Researcher: The target is an antitoxin. Where does our nanobody sit on it?

Modeller: On a site where helices offer hydrophobic side chains and loops offer exposed backbone and charges. All structures and binding outcomes here are predicted, not measured.

Researcher: The target sequence is: MEKPEVLWTRIEVNPRIMLGKPVIRGTRIPVELILRKLSEGATEEMLLEAYPHLTREDIRAALAFAAALLANEESLTL

The starting nanobody, numbered sequentially rather than by an antibody scheme, is: QVQLQESGGGLVQPGGSLRLSCAASGTIFRINAFGWYRQAPGKERELVASITNFGEKDYAESVEGRFTISRDNVKNTLYLQMNSLKPEDTAMYYCRDFLWGSWGQGTQVTVSS

Folding the sequences together gives this model.
């Protein structure tokens, strides 16, 4: 199992790409898109087929990144 | 809540240098990206420099070659090294994080003869 820091090396935040939305590094695939497709019932295999540059580790990184972001958002309610 | 605190502004002569700092808290610094903006009197706030979570930098044409943005992921601090300052660089300088879109309160830079 990869450590969280290693997973996050796959996620880029760059204002010149999708206005700073987190994307899979080296692509314009937003973390949001991956999460949305999974919530709509897409499987990991379907995503890998639809997006040839995407890896299984990238999908897991998107999930880990979203989890980290939500944890930070909860602390901000204080 | 993301909190951003700028410091390092001041009065400087043309050709001089200043180093701005922005201390960040309330966010996981290393996954975030940041920018320095400035606002001169009577003008819109403009992006001056940005740095990604991987350290890739971008600059407005008006400051390229003179300003350097950097980050220290250990100290959770963003920097702007400003060299060869000109009167037109006079502005309030703000840092901003891109994940949450928060702003600091700003630090004044005044370049006058």
């Amino acid at each position: 199992m990869e450590k969280p820091e290693v997973l996050w090396t796959r996620i880029e935040v760059n204002p010149r790409i999708m206005l700073g939305k987190p994307v899979i590094r080296g692509t314009r695939i937003p973390v949001e898109l991956i999460l949305r497709k999974l919530s709509e019932g897409a499987t990991e295999e379907m995503l890998l087929e639809a997006y040839p540059h995407l890896t299984r580790e990238d999908i897991r990184a998107a999930l880990a990144f979203a989890a980290a972001l939500l944890a930070n958002e909860e602390s901000l309610t204080l | 809540q993301v909190q951003l605190q700028e410091s390092g502004g001041g009065l400087v002569q043309p050709g001089g240098s200043l180093r701005l700092s922005c201390a960040a808290s309330g966010t996981i610094f290393r996954i975030n990206a940041f920018g320095w903006y400035r606002q001169a009197p009577g003008k819109e706030r403009e992006l001056v420099a940005s740095i990604t979570n991987f350290g890739e930098k971008d600059y407005a044409e008006s400051v390229e070659g003179r300003f350097t943005i950097s980050r220290d992921n250990v100290k959770n601090t963003l920097y702007l090294q400003m060299n060869s300052l000109k009167p037109e660089d006079t502005a309030m300088y703000y840092c901003r994080d891109f994940l949450w879109g928060s702003w600091g309160q700003g630090t004044q830079v005044t370049v006058s003869s």

What do the binder mutations A33T, F54Y and E56L do?

Modeller: Computed binding goes down. Originally, Ala33 in CDR1 touches target Val13, while Phe54 in CDR2 lies against target Thr9, Ile11, Glu12 and Arg25. Replacing binder Glu56 should ease repulsion from target Glu12, but the added hydroxyls may fit poorly. The mutant has no reliable pose to confirm this.

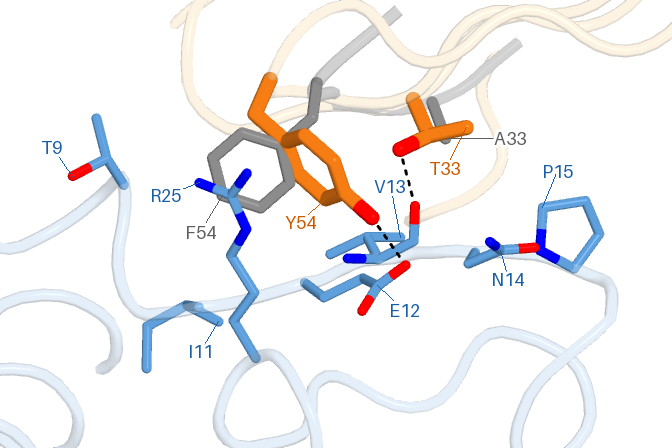
F54Y and A33T are shown with old side chains gray, new ones orange and target residues, including Ile11, Val13 and Arg25, blue. Here and below, any dashes link polar atoms that lie close in one sampled model; the description keeps to bonds found in a majority of the models.

Researcher: What about F54D, E56Y and F98M?

Modeller: They are predicted to be very damaging, with no convincing placement. Aspartate probably trades the binder's aromatic packing for repulsion from target Glu12. CDR3 also loses the Phe98 ring that rests on target Pro15.

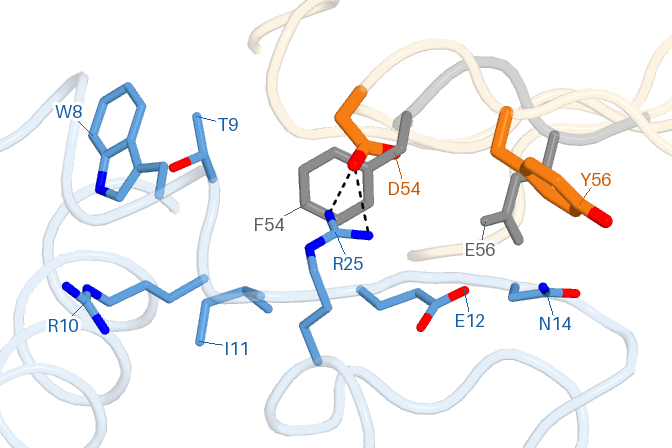
F54D and E56Y appear near target Glu12, Asn14 and Arg25.

Researcher: And T52L with N53S, both in CDR2?

Modeller: Computed binding drops sharply. Binder Thr52 meets target Asn14, and binder Asn53 hydrogen-bonds to the backbone of target Ile11 and Val13. The new arrangement is uncertain, but serine may fall short of that backbone, and leucine may crowd it.

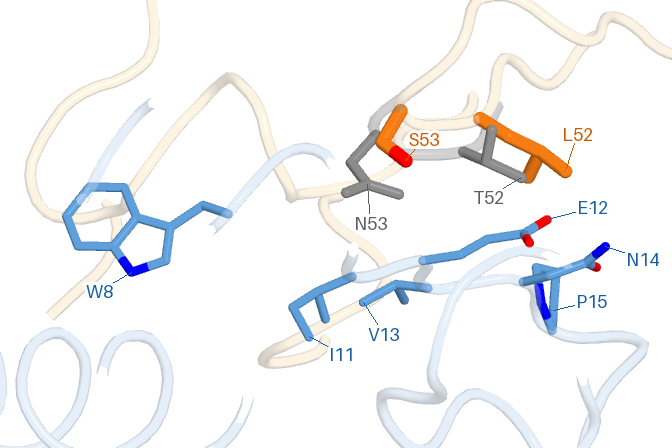
T52L and N53S sit beside target Ile11, Val13 and Asn14.

Researcher: How does I28Y with F54D fare?

Modeller: Computed binding goes far down, with no dependable pose. Ile28 in CDR1 originally touches target Trp8 and Ala68. Tyrosine could be awkward there, though the recurring aspartate is also suspect.

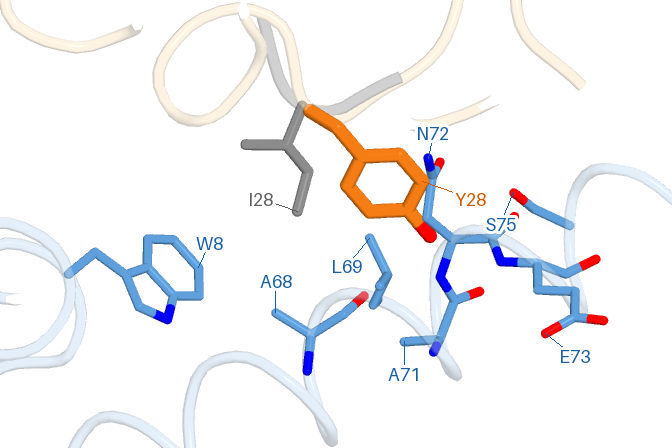
I28Y is laid onto the earlier design's pose, near target Trp8, Ala68 and Asn72.

Researcher: What happens with I28W, D58F and L99M?

Modeller: They are predicted to be tolerated, without gain, so the start remains the running best. Binder Trp28 keeps isoleucine's contacts and adds target Leu69 and Asn72, while binder Ile31 gains target Ile11. However, Phe58 in CDR2 touches target Arg16 without aspartate's salt bridge, and Met99 in CDR3 keeps target Val13 and Phe65 but loses Pro22. Gains and losses may cancel.

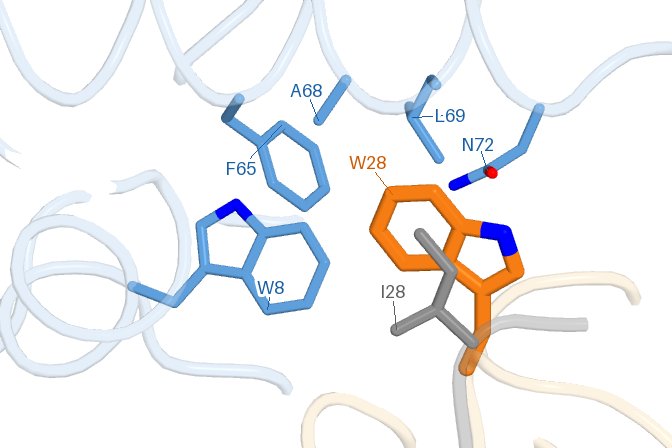
I28W is shown with target Trp8, Ala68, Leu69 and Asn72.

Researcher: And I28L, F54S and L99Y?

Modeller: That set is predicted to be severely damaging, leaving the pose unresolved. Serine removes the binder's Phe54 ring, and tyrosine may be too bulky or polar among target Val13, Pro22 and Phe65.

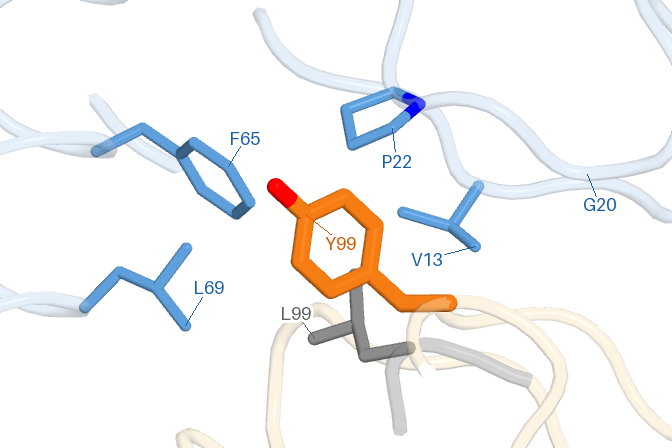
L99Y appears among target Val13, Pro22 and Phe65.

Researcher: What about I28L with F98Y?

Modeller: Computed binding goes up, making this the running best. Binder Leu28 keeps target Trp8 and exchanges Ala68 for Leu69, while binder Tyr98 still rests on target Pro15. Leucine's different branching may suit the helical surface, and tyrosine preserves a ring against proline, but either could be responsible.

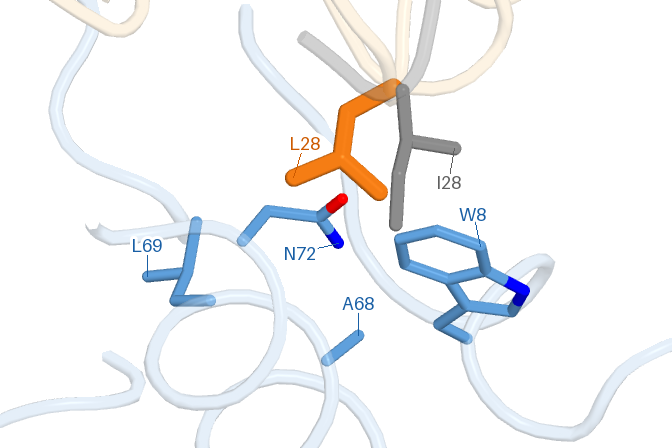
I28L is drawn beside target Trp8, Ala68 and Leu69.

Researcher: On that background, what do N53Y and F54L do?

Modeller: They send computed binding steeply down, and no trustworthy pose emerges. Tyrosine probably cannot reproduce the small amide's hydrogen bonds to the target backbone, and leucine offers less packing surface than phenylalanine.

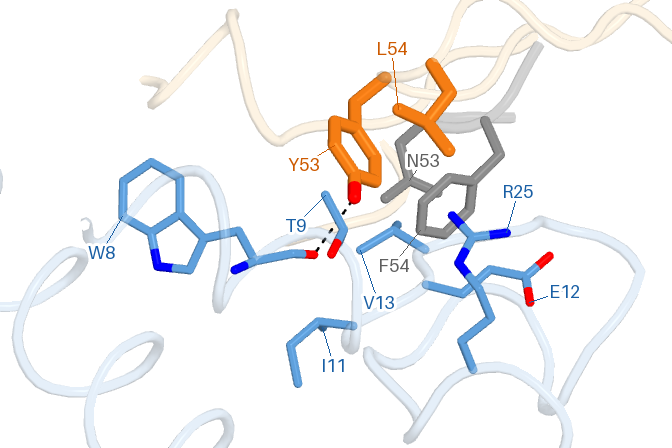
N53Y and F54L appear with target Ile11, Val13 and Arg25.

Researcher: And L28Y with L99W?

Modeller: The pair is predicted to be highly damaging. Binder Leu28 contacts target Trp8 and Leu69, and binder Leu99 contacts target Pro22 and Phe65. Large rings may overfill these spaces, although their placement is unclear.

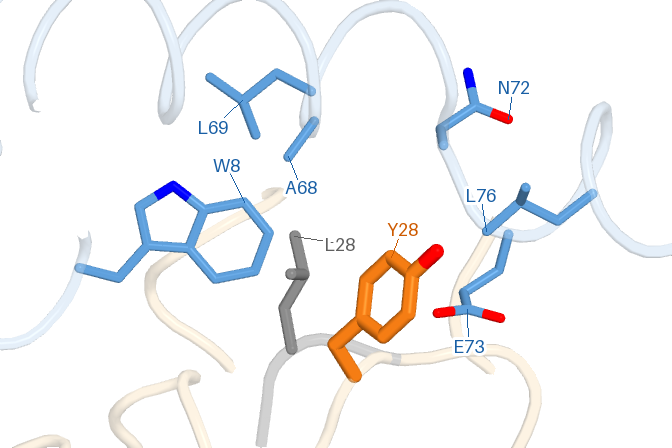
L28Y is shown near target Trp8, Leu69 and Asn72.

Researcher: How about A33V and D58Q?

Modeller: Computed binding falls a long way, without a settled pose. Neutral glutamine cannot keep the salt bridge to target Arg16, and valine may crowd target Val13. An earlier mutant tolerates losing that bridge, which casts more suspicion on valine.

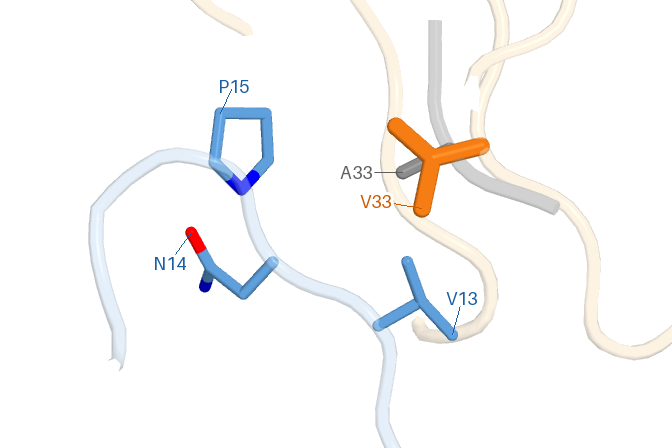
A33V sits by target Val13, Asn14 and Pro15.

Researcher: What comes of N32S, T52S and W100R?

Modeller: They are predicted to be advantageous, and all join the running best. In CDR3, Trp100 only grazes target Leu69 and Glu73, whereas Arg100 forms a salt bridge with that glutamate. Binder Ser32 brushes target Val13, where asparagine has no steady contact, and binder Ser52 keeps target Asn14.

Binder Ala33 also gains target Pro15, and binder Asn53 adds packing and a backbone-to-backbone hydrogen bond with target Val13. The smaller serines may let the loops settle closer, though their contribution cannot be separated from arginine's.

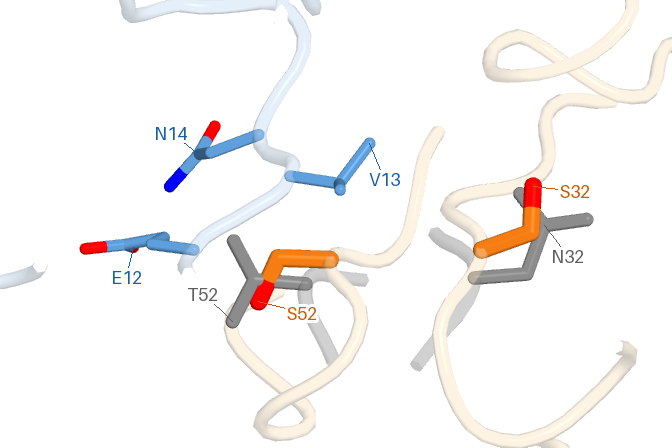
T52S and N32S appear beside target Glu12, Val13 and Asn14.

Researcher: And T27Y with N53Y?

Modeller: Computed binding goes down heavily, with no credible placement. Thr27 in CDR1 only skims target Asn72, so losing binder Asn53's hydrogen bonds is the likelier cause.

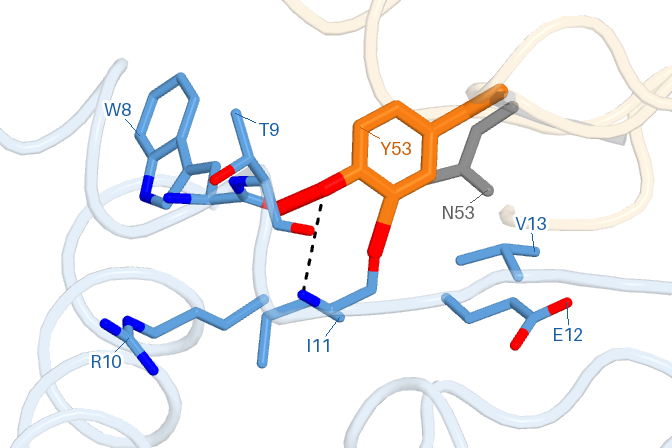
N53Y is drawn with target Ile11, Glu12 and Val13.

Researcher: What about I31L and G101N?

Modeller: Computed binding goes up, and both are carried forward. Leu31 in CDR1 meets target Trp8 and Phe65 just as isoleucine does, and CDR3 position 101 has no steady contact before or after. The contacts do not explain the gain.

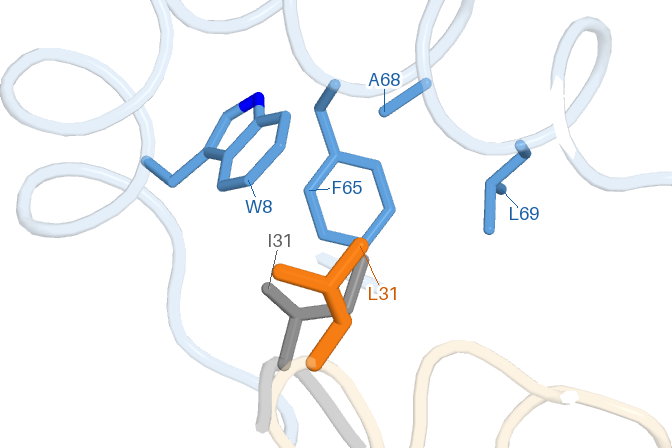
I31L is shown against target Trp8 and Phe65.

Researcher: How do A33L and L99M fare?

Modeller: They are predicted to be very damaging, and the pose becomes uncertain. Binder Ala33 lies against target Val13 and Pro15, where leucine may not fit. Methionine could disturb packing with target Pro22, Phe65 and Leu69, although it is tolerated in an earlier combination.

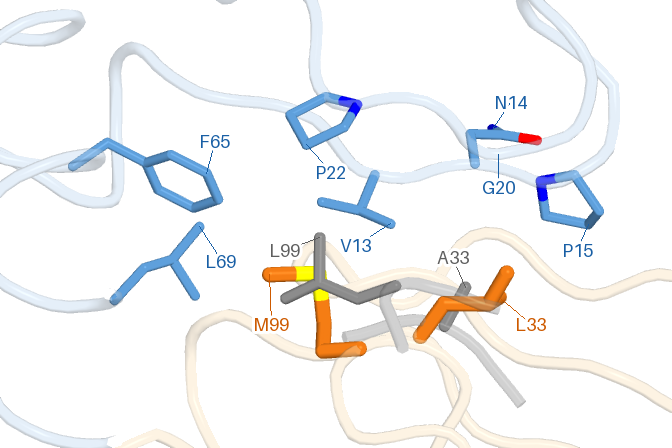
L99M and A33L appear with target Val13, Pro15, Pro22 and Phe65.

Researcher: And S50Q, S52Y and Y98M?

Modeller: Computed binding plunges, with no clear pose. Binder Ser50 lightly touches target Pro15, and binder Ser52 meets target Asn14. Enlarging both may push CDR2 off that loop, while methionine removes the ring against the proline.

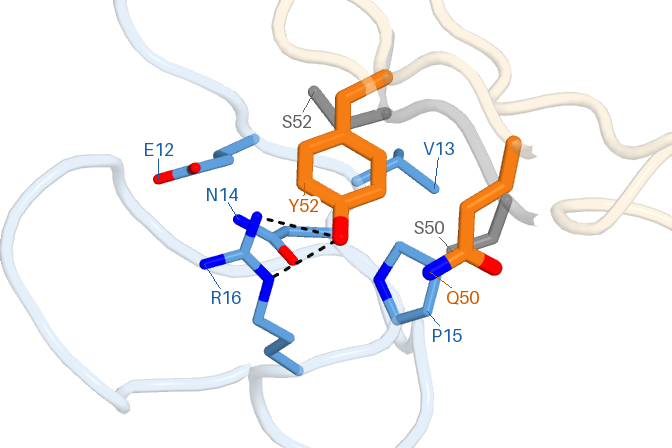
S52Y and S50Q are shown near target Asn14, Pro15 and Arg16.

Researcher: What do A33S, S50V and R100T do?

Modeller: The combination is predicted to be strongly damaging. Binder Ser33 retains alanine's contacts and binder Val50 rests on target Pro15, but binder Thr100 loses the salt bridge to target Glu73 and finds no steady partner. That loss is a plausible cause, as is placing serine's hydroxyl against nonpolar side chains.

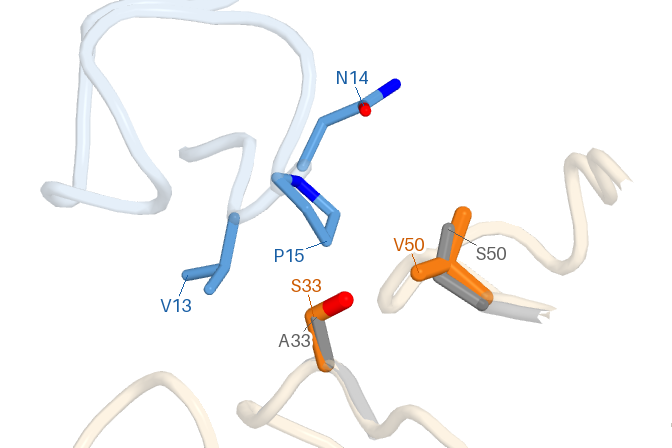
A33S and S50V sit beside target Val13, Asn14 and Pro15.

Researcher: And L31I with F54G?

Modeller: Computed binding goes down. Restored binder Ile31 still touches target Trp8 and Phe65, but glycine gives up the contacts with target Thr9, Ile11, Glu12 and Arg25. The missing ring probably matters, though the reversion may contribute.

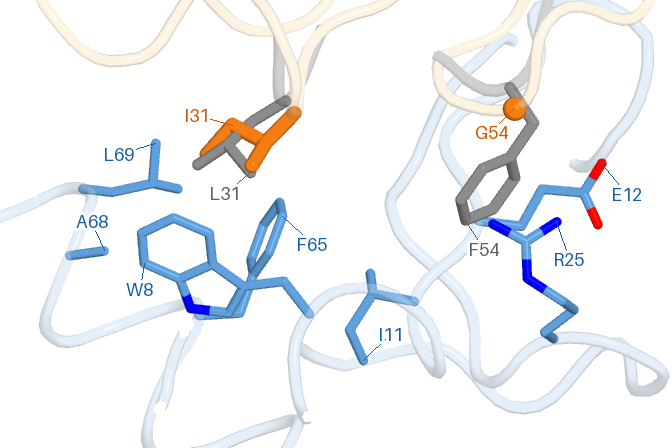
L31I and F54G appear with target Trp8, Ile11, Arg25 and Phe65.

Researcher: What about N53Y and F54L on the current running best?

Modeller: Again they are predicted to be severely damaging, with no reliable pose. The intervening mutations apparently cannot compensate for disturbing the hydrogen bonds and packing around target Ile11 and Val13.

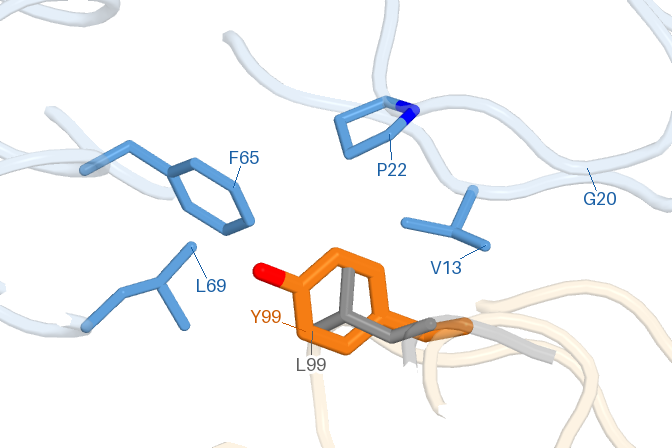
L99Y is shown with target Val13, Pro22, Phe65 and Leu69.

Researcher: Separately, and preceding that repeat in order, what do N53G and L99Y do to the same running best?

Modeller: Computed binding goes far down, again without a dependable pose. Glycine removes the amide that bonds to the target backbone, and tyrosine may crowd target Pro22, Phe65 and Leu69. Neither this mutant nor the N53Y and F54L repeat that follows it is kept.

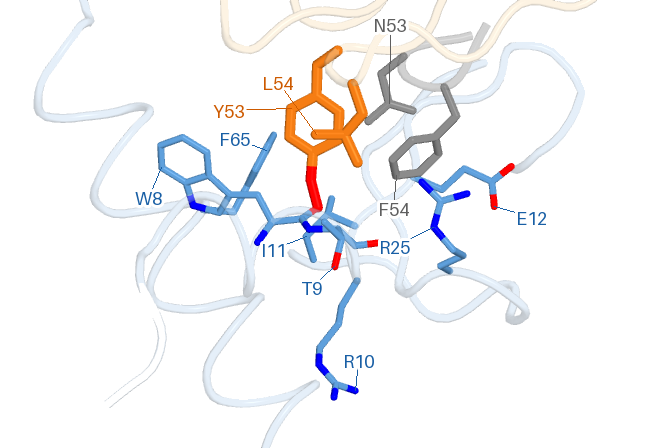
N53Y and F54L are drawn near target Ile11, Glu12 and Arg25.

Researcher: Which design is best overall?

Modeller: The one carrying I28L, I31L, N32S, T52S, F98Y, W100R and G101N. Its computed binding is far above the start's, with moderate confidence in the predicted interface.

Its sequence is: QVQLQESGGGLVQPGGSLRLSCAASGTLFRLSAFGWYRQAPGKERELVASISNFGEKDYAESVEGRFTISRDNVKNTLYLQMNSLKPEDTAMYYCRDYLRNSWGQGTQVTVSS

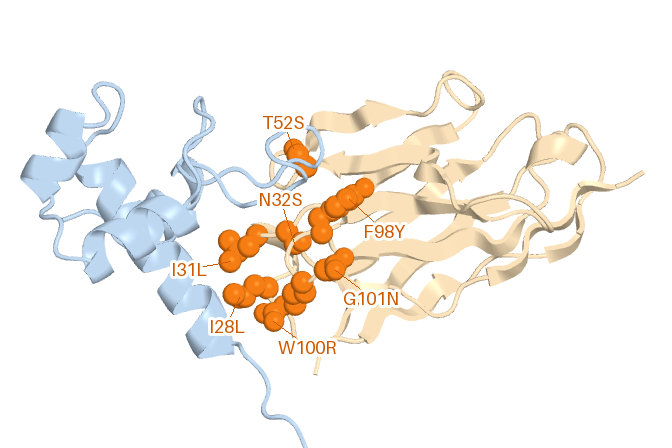
The final complex shows the target pale blue, the binder pale orange and side chains that differ from the start as orange spheres.

Researcher: What does this target want from a binder?

Modeller: The predictions favor a close fit to the target loop from Ile11 to Arg16. On the binder, that means Asn53 for hydrogen bonds to the backbone, rings at 54 and 98, and small residues at 33 and 52. They also favor binder leucines at 28, 31 and 99 against the hydrophobic patch around target Trp8, Phe65 and Leu69. Binder Arg100 pairs with target Glu73, and binder Asp58 with target Arg16, though the latter bridge appears replaceable.

Because the mutations come in groups, each preference is an inference. With that caution, the predictions argue against replacing binder Asn53 or Phe54, enlarging positions 33, 50 or 52, or putting an aromatic ring at 99.